# Side-chain swaps in a minibinder for an ABC transporter protein

The target is an ABC transporter domain-containing protein from Psychrosphaera.

Target sequence: MLTCFSIVKRYGSKPIINNFSHDFTTNNTKVIGPNGSGKSTLLRLLAGLEMPTKGKINSSAPLTELISISSDSITPPEFLSTAEVTELFQRYSHFDNTYYQNVIKQLDLGEFEHKKFAKLSSGTKKKFSVLWALSQHSEILILDEPFASLDQDSQSVFKKIIQADDRKLIFVDHENILDFDDSVHV

Starting binder sequence: GEDDDEKLAKKLEKWLKKYEKQADKVKKSFERVKKDDSDENIEKFEKDIEQLAKKNPFLAMIIRKFLNNN

The two are predicted to dock like this:
């Protein structure tokens, strides 16, 4: 499924991840650690967006097919509208348009589709980022701070949406909103 | 359709010019992997796309999804 063997990640001379090993056997895993400890770096490694400097990640399928990810560290181009970013996901992933449009209606996000993504509020950017990850077909969902920048009402809606998703979940959540079966420390 | 594909492709080309050096490296190393999928060529490709990801993780993500679909 998904297993890390002695993962090391360095940027230049500074180690960011140092000897991380874990077998993600449970359904919900929380990644815990202080800001700057490498949590977002670990999530990008698990999603196959970066290679470890040392160690191996074993998976049942290519990581980029196995996993969909939401993280503020993955920012769309400034000149694209929100709808144009969505079109990239529609063209280059298995994207559930019916699901996406239903949640757009539920959250009243339609007014933002033609606006440049870079000009959206932090909360609105977060809503689209999480929704894009949820709307991609994958076996594992990775959510990096899915509730940050959201008001309480939006947090409650996304909590219900995420809880209804049956996929394996790996997440960072400083708001302590989601339950988990296992945890890892970075 | 085809017109939407061309419009999006033009926007992507403009965006790729901003990262032209890294994108050219990724393109060249990917073509080597297509010709010869040795571990050495795969490692070079992964290193080149990682350099792009340091500057633009989103672009690196889209490129990987595109390559997996082709």
């Amino acid at each position: 499924m998904l297993t890390c063997f002695s993962i090391v990640k360095r940027y230049g001379s500074k180690p960011i991840i140092n000897n991380f090993s874990h077998d993600f056997t449970t359904n919900n895993t929380k990644v815990i650690g202080p800001n700057g400890s490498g949590k977002s770096t670990l999530l990008r490694l698990l999603a196959g967006l970066e290679m470890p400097t040392k160690g191996k990640i074993n998976s049942s399928a290519p990581l980029t097919e196995l996993i969909s990810i939401s993280s503020d560290s993955i920012t769309p181009p400034e000149f694209l509208s929100t709808a144009e970013v969505t079109e990239l996901f529609q063209r280059y992933s298995h994207f559930d348009n019916t699901y996406y449009q239903n949640v757009i209606k539920q959250l009243d996000l339609g007014e933002f589709e033609h606006k440049k993504f870079a000009k959206l509020s932090s909360g609105t950017k977060k809503k689209f980022s999480v929704l894009w990850a949820l709307s991609q077909h994958s076996e594992i969902l990775i959510l990096d701070e899915p509730f940050a920048s959201l008001d309480q009402d939006s947090q409650s809606v996304f909590k219900k949406i995420i809880q209804a998703d049956d996929r394996k979940l790996i997440f960072v959540d400083h708001e302590n909103i989601l339950d988990f079966d296992d945890s890892v420390h970075v | 359709g085809e017109d939407d594909d061309e419009k999006l492709a033009k926007k992507l080309e403009k965006w790729l010019k901003k990262y032209e050096k890294q994108a050219d490296k990724v393109k060249k190393s990917f073509e080597r992997v297509k010709k010869d999928d040795s571990d050495e060529n795969i490692e070079k490709f992964e290193k080149d796309i990682e350099q792009l990801a340091k500057k633009n993780p989103f672009l690196a993500m889209i490129i990987r999804k595109f390559l997996n679909n082709n």

Every structure and binding outcome here is a computed prediction, with nothing measured in an assay.

## Trp15Phe

If we introduce Trp15Phe, should we expect to improve on the starting binder, our first reference?

No, expect no meaningful change. In the binder's first helix, either ring rests against target Pro77 and Phe79, so the smaller aromatic seems sufficient. Binder Ile62 also gains contact with target Phe89, but the reference keeps Trp15.

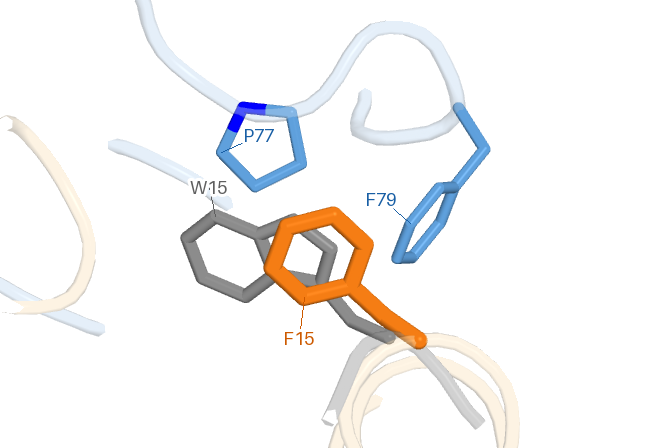
Trp15Phe beside target Pro77 and Phe79, with the old side chain gray, the new one orange and target residues blue. Dashes in these pictures mark polar contacts in a single prediction; a bond that most other predictions lack is treated as absent in the text.

## Leu8Gly/Glu50Asn

Compared with the reference, does Leu8Gly/Glu50Asn improve binding?

No, predicted binding is on a par, although the pose is uncertain. Glycine removes a first-helix side chain that lies against target Glu87, Leu88 and Arg91. Asparagine removes a second-helix charge that pairs with target Lys9 but sits near the target's own Glu50. Neither swap is kept.

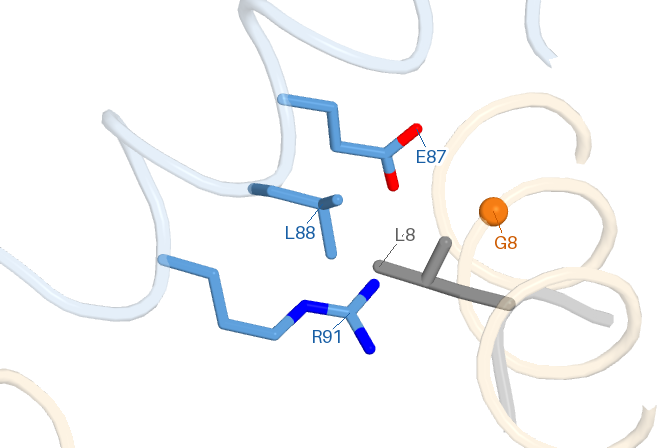
Leu8Gly with target Glu87, Leu88 and Arg91.

## Pro57Thr/Phe58Tyr

Suppose you might order Pro57Thr/Phe58Tyr: does it bind better or worse than the reference?

Worse; predicted binding drops. In the binder's third helix, Pro57 touches target Ile74, while Phe58 nestles among target Ile74, Thr75, Pro76, Pro77, Val85, Leu88 and Phe89. Tyrosine's hydroxyl may suit this largely nonpolar pocket poorly, but the design has no reliable pose and either swap could be responsible.

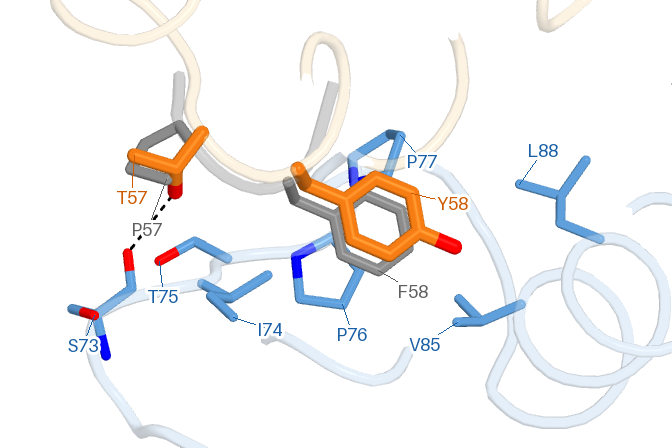
Pro57Thr/Phe58Tyr with target Ser73, Ile74, Thr75, Pro76, Pro77, Val85 and Leu88.

## Lys65Leu/Phe66Tyr

Should we expect the binder to improve with Lys65Leu/Phe66Tyr?

Yes, improvement is expected, and this design becomes the reference. In the third helix, Lys65 lies against target Tyr92 and hydrogen-bonds to target Gln136. Leucine gives up that bond and meets target Phe89, Tyr92 and Ser93, while either ring at binder position 66 contacts target Tyr92. Better nonpolar coverage of the target's aromatics is a plausible cause, though neither swap is tested alone.

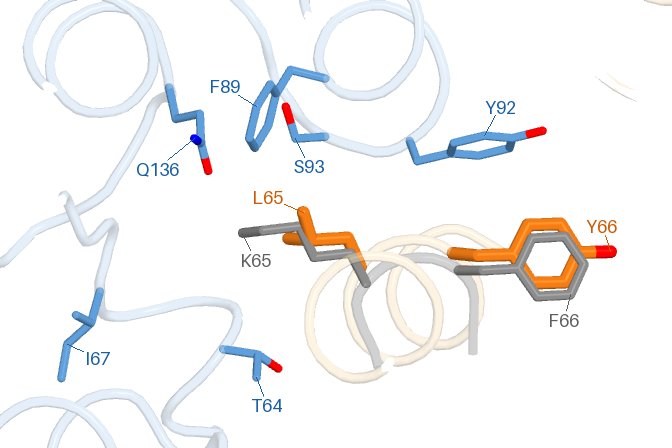
Lys65Leu/Phe66Tyr with target Thr64, Ile67, Phe89, Tyr92, Ser93 and Gln136.

## Met61Leu

Does the Met61Leu version improve on the reference's binding?

No, modelled binding is comparable, so Met61 stays. From the third helix, methionine reaches target Leu49, Ile74 and Phe89. The shorter, branched leucine misses Leu49 but remains against the others, which apparently suffices. Binder Asp5 also stops packing against target Arg91.

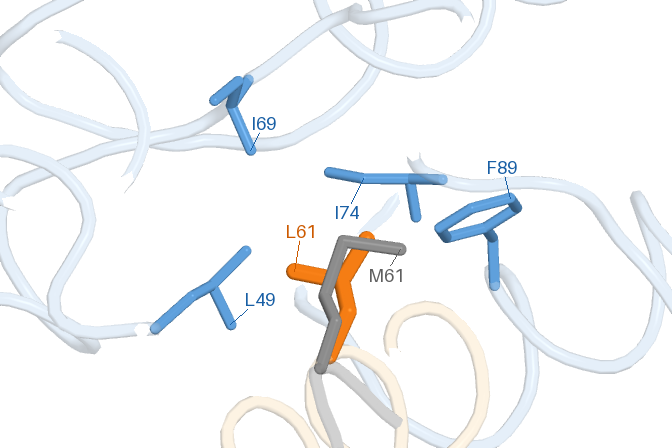
Met61Leu with target Leu49, Ile69, Ile74 and Phe89.

## Leu12Met/Pro57Ala

Would ordering Leu12Met/Pro57Ala get us a better or worse binder?

Neither; the prediction is about the same. In the first helix, methionine shifts position 12 from target Leu88 to target Phe79 and Leu80, trading one nonpolar surface for another. Alanine settles against target Ile74, where the reference's Pro57 only grazes target Ser73 and Ile74. Neither swap carries forward.

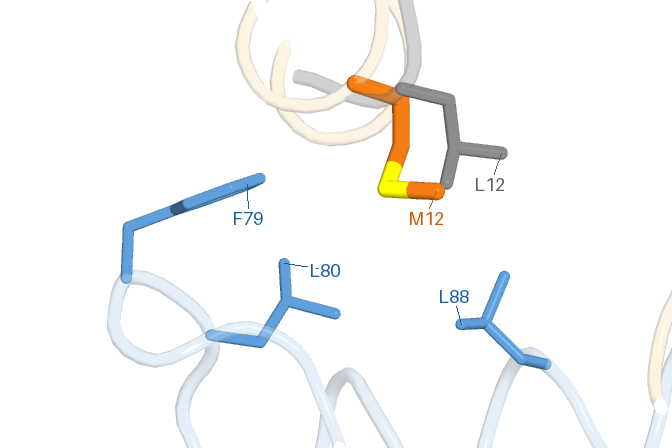
Leu12Met with target Phe79, Leu80 and Leu88.

## Asn68Glu

If we make Asn68Glu, should we expect a gain?

No, expect little difference. Near the end of the third helix, both side chains hydrogen-bond to target Thr64. Glutamate also packs against that threonine, but brings negative charge near target Glu65, which asparagine simply touches. These effects may cancel, and Asn68 stays.

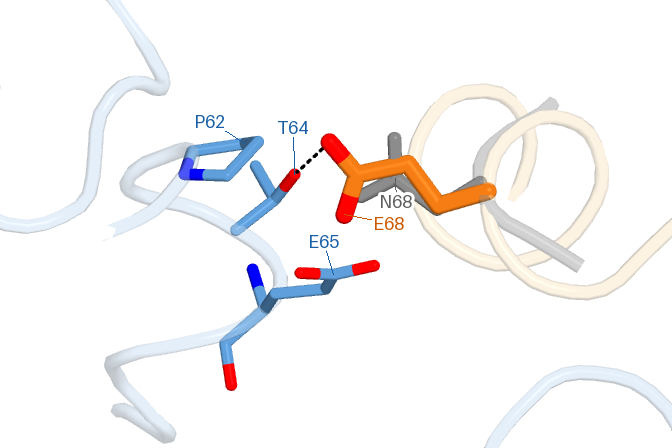
Asn68Glu with target Pro62, Thr64 and Glu65.

## Lys54Trp/Arg64Asn

Set against the reference, does Lys54Trp/Arg64Asn bind more strongly?

No, computed binding is level. In the second helix, tryptophan reaches target Tyr11, whereas the reference's Lys54 has no lasting partner. In the third, asparagine still touches target Thr64 but loses arginine's packing and hydrogen bond to the backbone of target Gly48. A gain may offset a loss, and neither swap is kept.

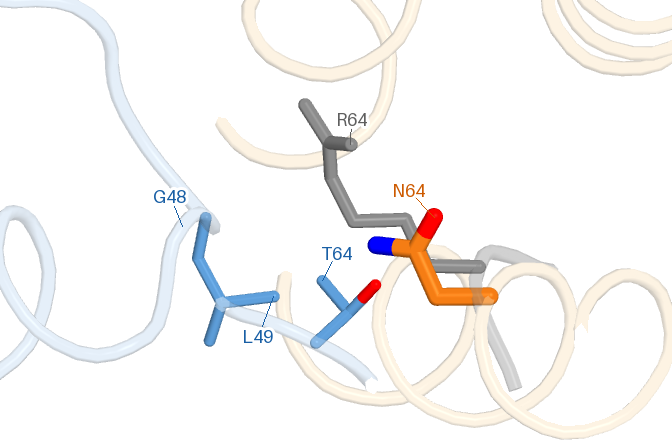
Arg64Asn with target Gly48, Leu49 and Thr64.

## Gly1Asp/Lys7Ser

As a design to order, is Gly1Asp/Lys7Ser better or worse than the reference?

Neither; it is predicted to bind about as well. These positions, in the opening loop and first helix, make no stable contact with the target before or after. Binder Asp5 loses its packing and salt bridge with target Arg91, but also escapes the like charge of target Glu87. The reference stands.

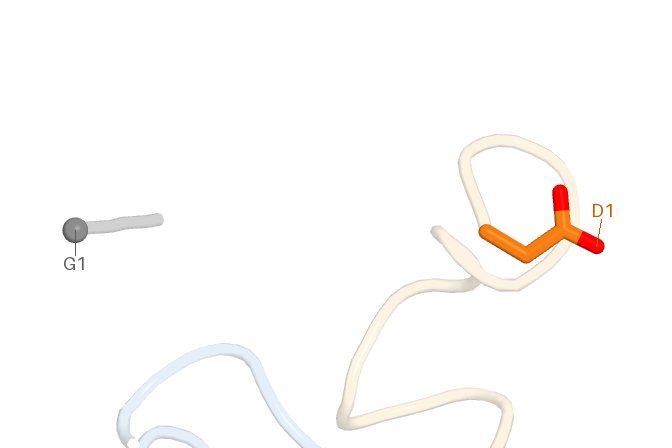
Gly1Asp, with the old binder overlaid on the new pose and no target residue close enough to draw.

## Asn69Ser

Should introducing Asn69Ser improve the binder?

No, expect essentially the same binding. At the tip of the third helix, Asn69 hydrogen-bonds to target His94 and the backbone of target Tyr92, while the shorter serine only brushes Tyr92. Binder Asp5 also loses packing against target Arg91. The contacts do not explain why these losses are tolerated, and Asn69 stays.

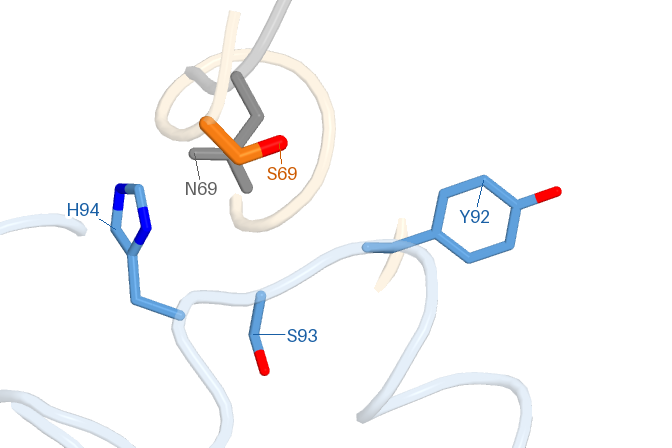
Asn69Ser with target Tyr92, Ser93 and His94.

## Phe58Asn

Relative to the reference, does Phe58Asn improve binding?

No, predicted binding declines sharply. The swap replaces the ring filling the target pocket around Ile74, Pro76, Val85 and Phe89 with a small polar amide. No dependable pose emerges, but lost nonpolar packing is the likely cause.

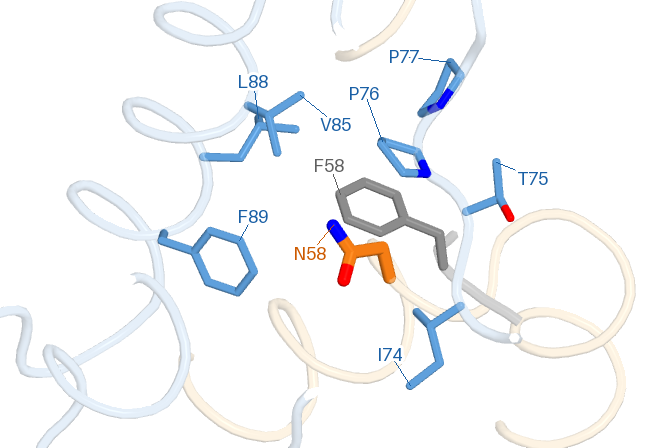
Phe58Asn with target Ile74, Thr75, Pro76, Pro77, Val85, Leu88 and Phe89.

## Glu50Ser

If you order Glu50Ser, do you get better or worse binding than the reference offers?

Better; predicted binding improves, and this design becomes the reference. The second-helix glutamate forms a salt bridge with target Lys9 and touches target Met51. Serine gives up the bridge, stays against Met51 and hydrogen-bonds to its backbone. A short hydroxyl side chain seems to fit here. The earlier asparagine brings no gain, though its pairing with Leu8Gly clouds that comparison. Binder Asp5 again loses packing against target Arg91.

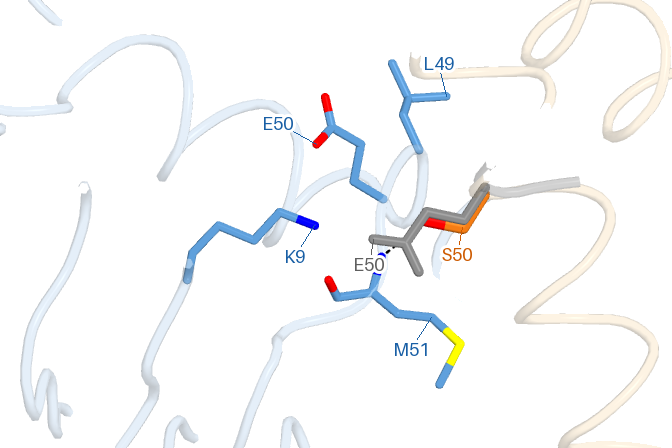
Glu50Ser with target Lys9, Leu49, Glu50 and Met51.

## Ala9Asp/Pro57Asn

If we add Ala9Asp/Pro57Asn, should we expect improvement?

Yes, a large improvement is expected, making this the new reference. In the first helix, Ala9 has no steady partner, whereas aspartate forms a salt bridge with target Arg91. Asn57 keeps proline's contact with target Ile74 and adds a hydrogen bond to the backbone of target Ser73.

Binder Leu8 and Leu12 gain packing against target Arg91 and Phe79, respectively, and binder Asp5 gains a backbone hydrogen bond to Arg91, while binder Lys11 leaves target Leu80. The new polar links may secure the edges of the nonpolar patch, but the credit cannot be divided between the swaps.

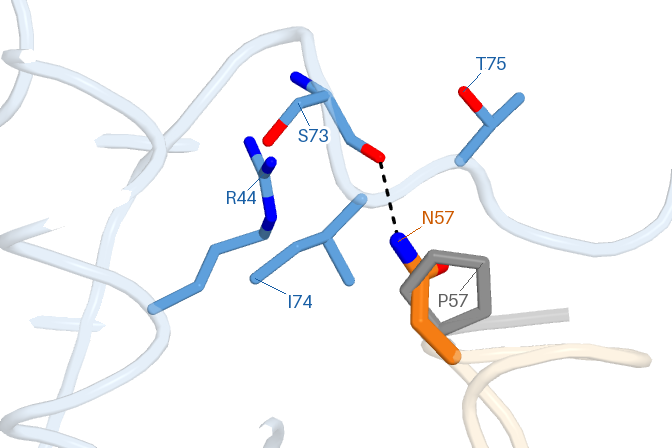
Pro57Asn with target Arg44, Ser73, Ile74 and Thr75.

## Leu8Pro/Ala53Leu

Does the Leu8Pro/Ala53Leu version bind better than the reference?

No, modelled binding declines steeply, and the pose is unreliable. In the reference, Leu8 lies against target Glu84, Glu87, Leu88 and Arg91, and Ala53 in the second helix meets target Leu49. Proline may disrupt the first helix and leucine may crowd the interface, but this design cannot separate those effects.

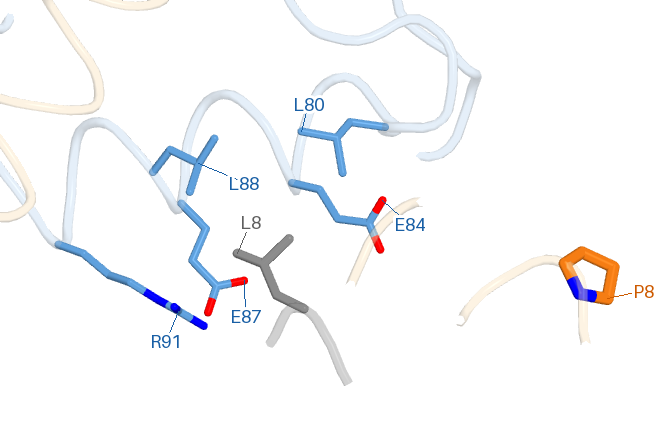
Leu8Pro, overlaid on the earlier design's pose, with target Leu80, Glu84, Glu87, Leu88 and Arg91.

## Trp15His/Met61Leu

For someone choosing what to order, is Trp15His/Met61Leu better or worse than the reference?

Far worse; predicted binding drops. Histidine still touches target Pro77 and Phe79, while leucine keeps target Leu49 and Phe89 but loses Ile74. Binder Leu12 also parts from target Phe79 and Leu80, and binder Lys47 from target Met51. Since Trp15Phe and Met61Leu each change little in earlier references, suspicion falls on the more polar histidine, though it is never tested alone.

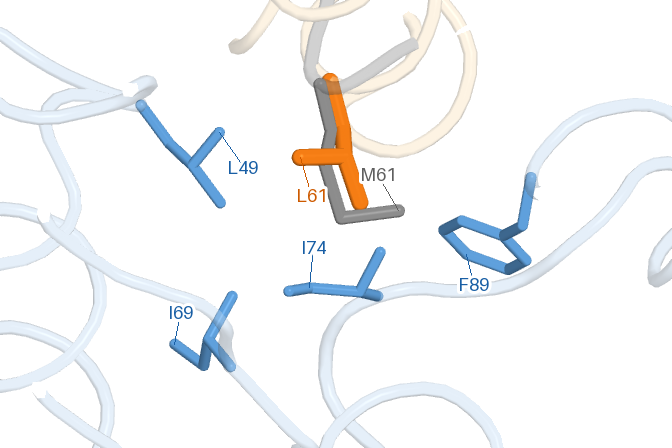
Met61Leu with target Leu49, Ile69, Ile74 and Phe89.

## Phe58Arg

Can we expect Phe58Arg to improve the binder?

No, expect a large decline. Arginine offers a flexible, charged side chain to the target pocket where phenylalanine meets Ile74, Val85 and Leu88. The design cannot be placed with confidence, but together with the asparagine and tyrosine designs it suggests that this pocket disfavors polar groups.

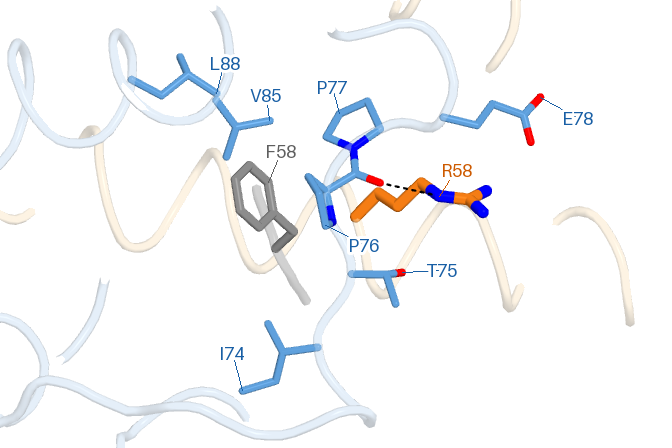
Phe58Arg with target Ile74, Thr75, Pro76, Pro77, Glu78, Val85 and Leu88.

## Arg64Met/Asn69Ser

Compared with the reference, is binding improved by Arg64Met/Asn69Ser?

No, computed binding declines. Methionine touches target Thr64 but cannot reproduce arginine's hydrogen bonds to it and to the backbone of target Gly48. Serine loses asparagine's hold on target Tyr92, Ser93 and His94, and binder Leu12 shifts from target Phe79 and Leu80 to Leu88. Earlier references tolerate swaps at either position, so losing both polar attachments together may be the problem.

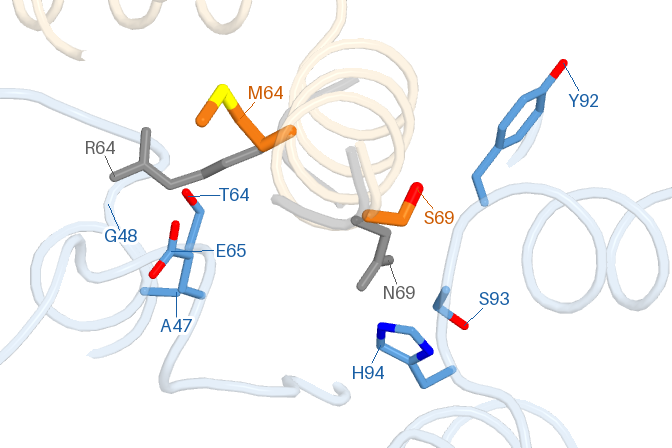
Arg64Met/Asn69Ser with target Ala47, Gly48, Thr64, Glu65, Tyr92, Ser93 and His94.

## Ala53Leu

Would Ala53Leu be a better or worse design to order than the reference?

Worse; predicted binding drops greatly. Leucine keeps alanine's contact with target Leu49 and also reaches target Glu50. However, binder Lys47 loses target Met51, and binder Leu12 moves from target Phe79 and Leu80 to Leu88. The extra bulk may wedge the binder out of position, which also fits the Leu8Pro/Ala53Leu result.

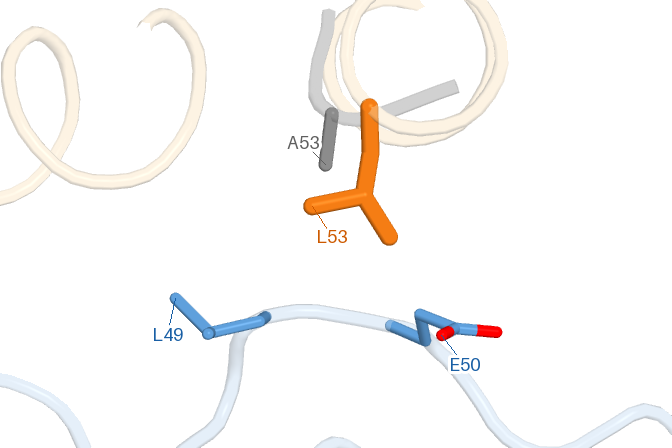
Ala53Leu with target Leu49 and Glu50.

## What this target wants from a binder

The best design overall carries Ala9Asp/Glu50Ser/Pro57Asn/Lys65Leu/Phe66Tyr. It is predicted to bind far better than the start, with a confidently modelled interface.

Final binder sequence: GEDDDEKLDKKLEKWLKKYEKQADKVKKSFERVKKDDSDENIEKFEKDISQLAKKNNFLAMIIRLYLNNN

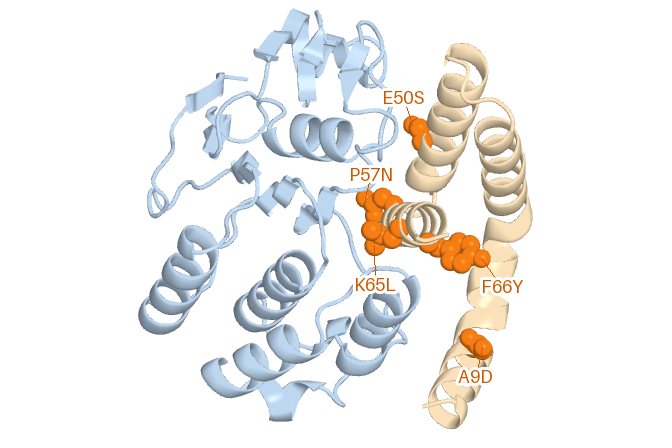
The whole final complex, with the target pale blue, the binder pale orange and side chains that differ from the start as orange spheres.

The predictions favor a nonpolar center built on binder Phe58, supported by Met61, Ile62 and Leu65 around target Phe89, with Tyr66 against target Tyr92. They favor a hydrophobic ring, tryptophan or phenylalanine, at binder position 15, and a small alanine at 53.

Around that center, they favor short polar side chains with specific partners: binder Ser50 for the backbone of target Met51 and, tested as a pair, binder Asp9 for target Arg91 and binder Asn57 for the backbone of target Ser73.

They argue most clearly against polar or charged residues at binder position 58 and bulk at 53. On the weaker evidence of paired swaps, they also disfavor proline at 8, histidine at 15, and giving up the hydrogen bonds of Arg64 and Asn69 together.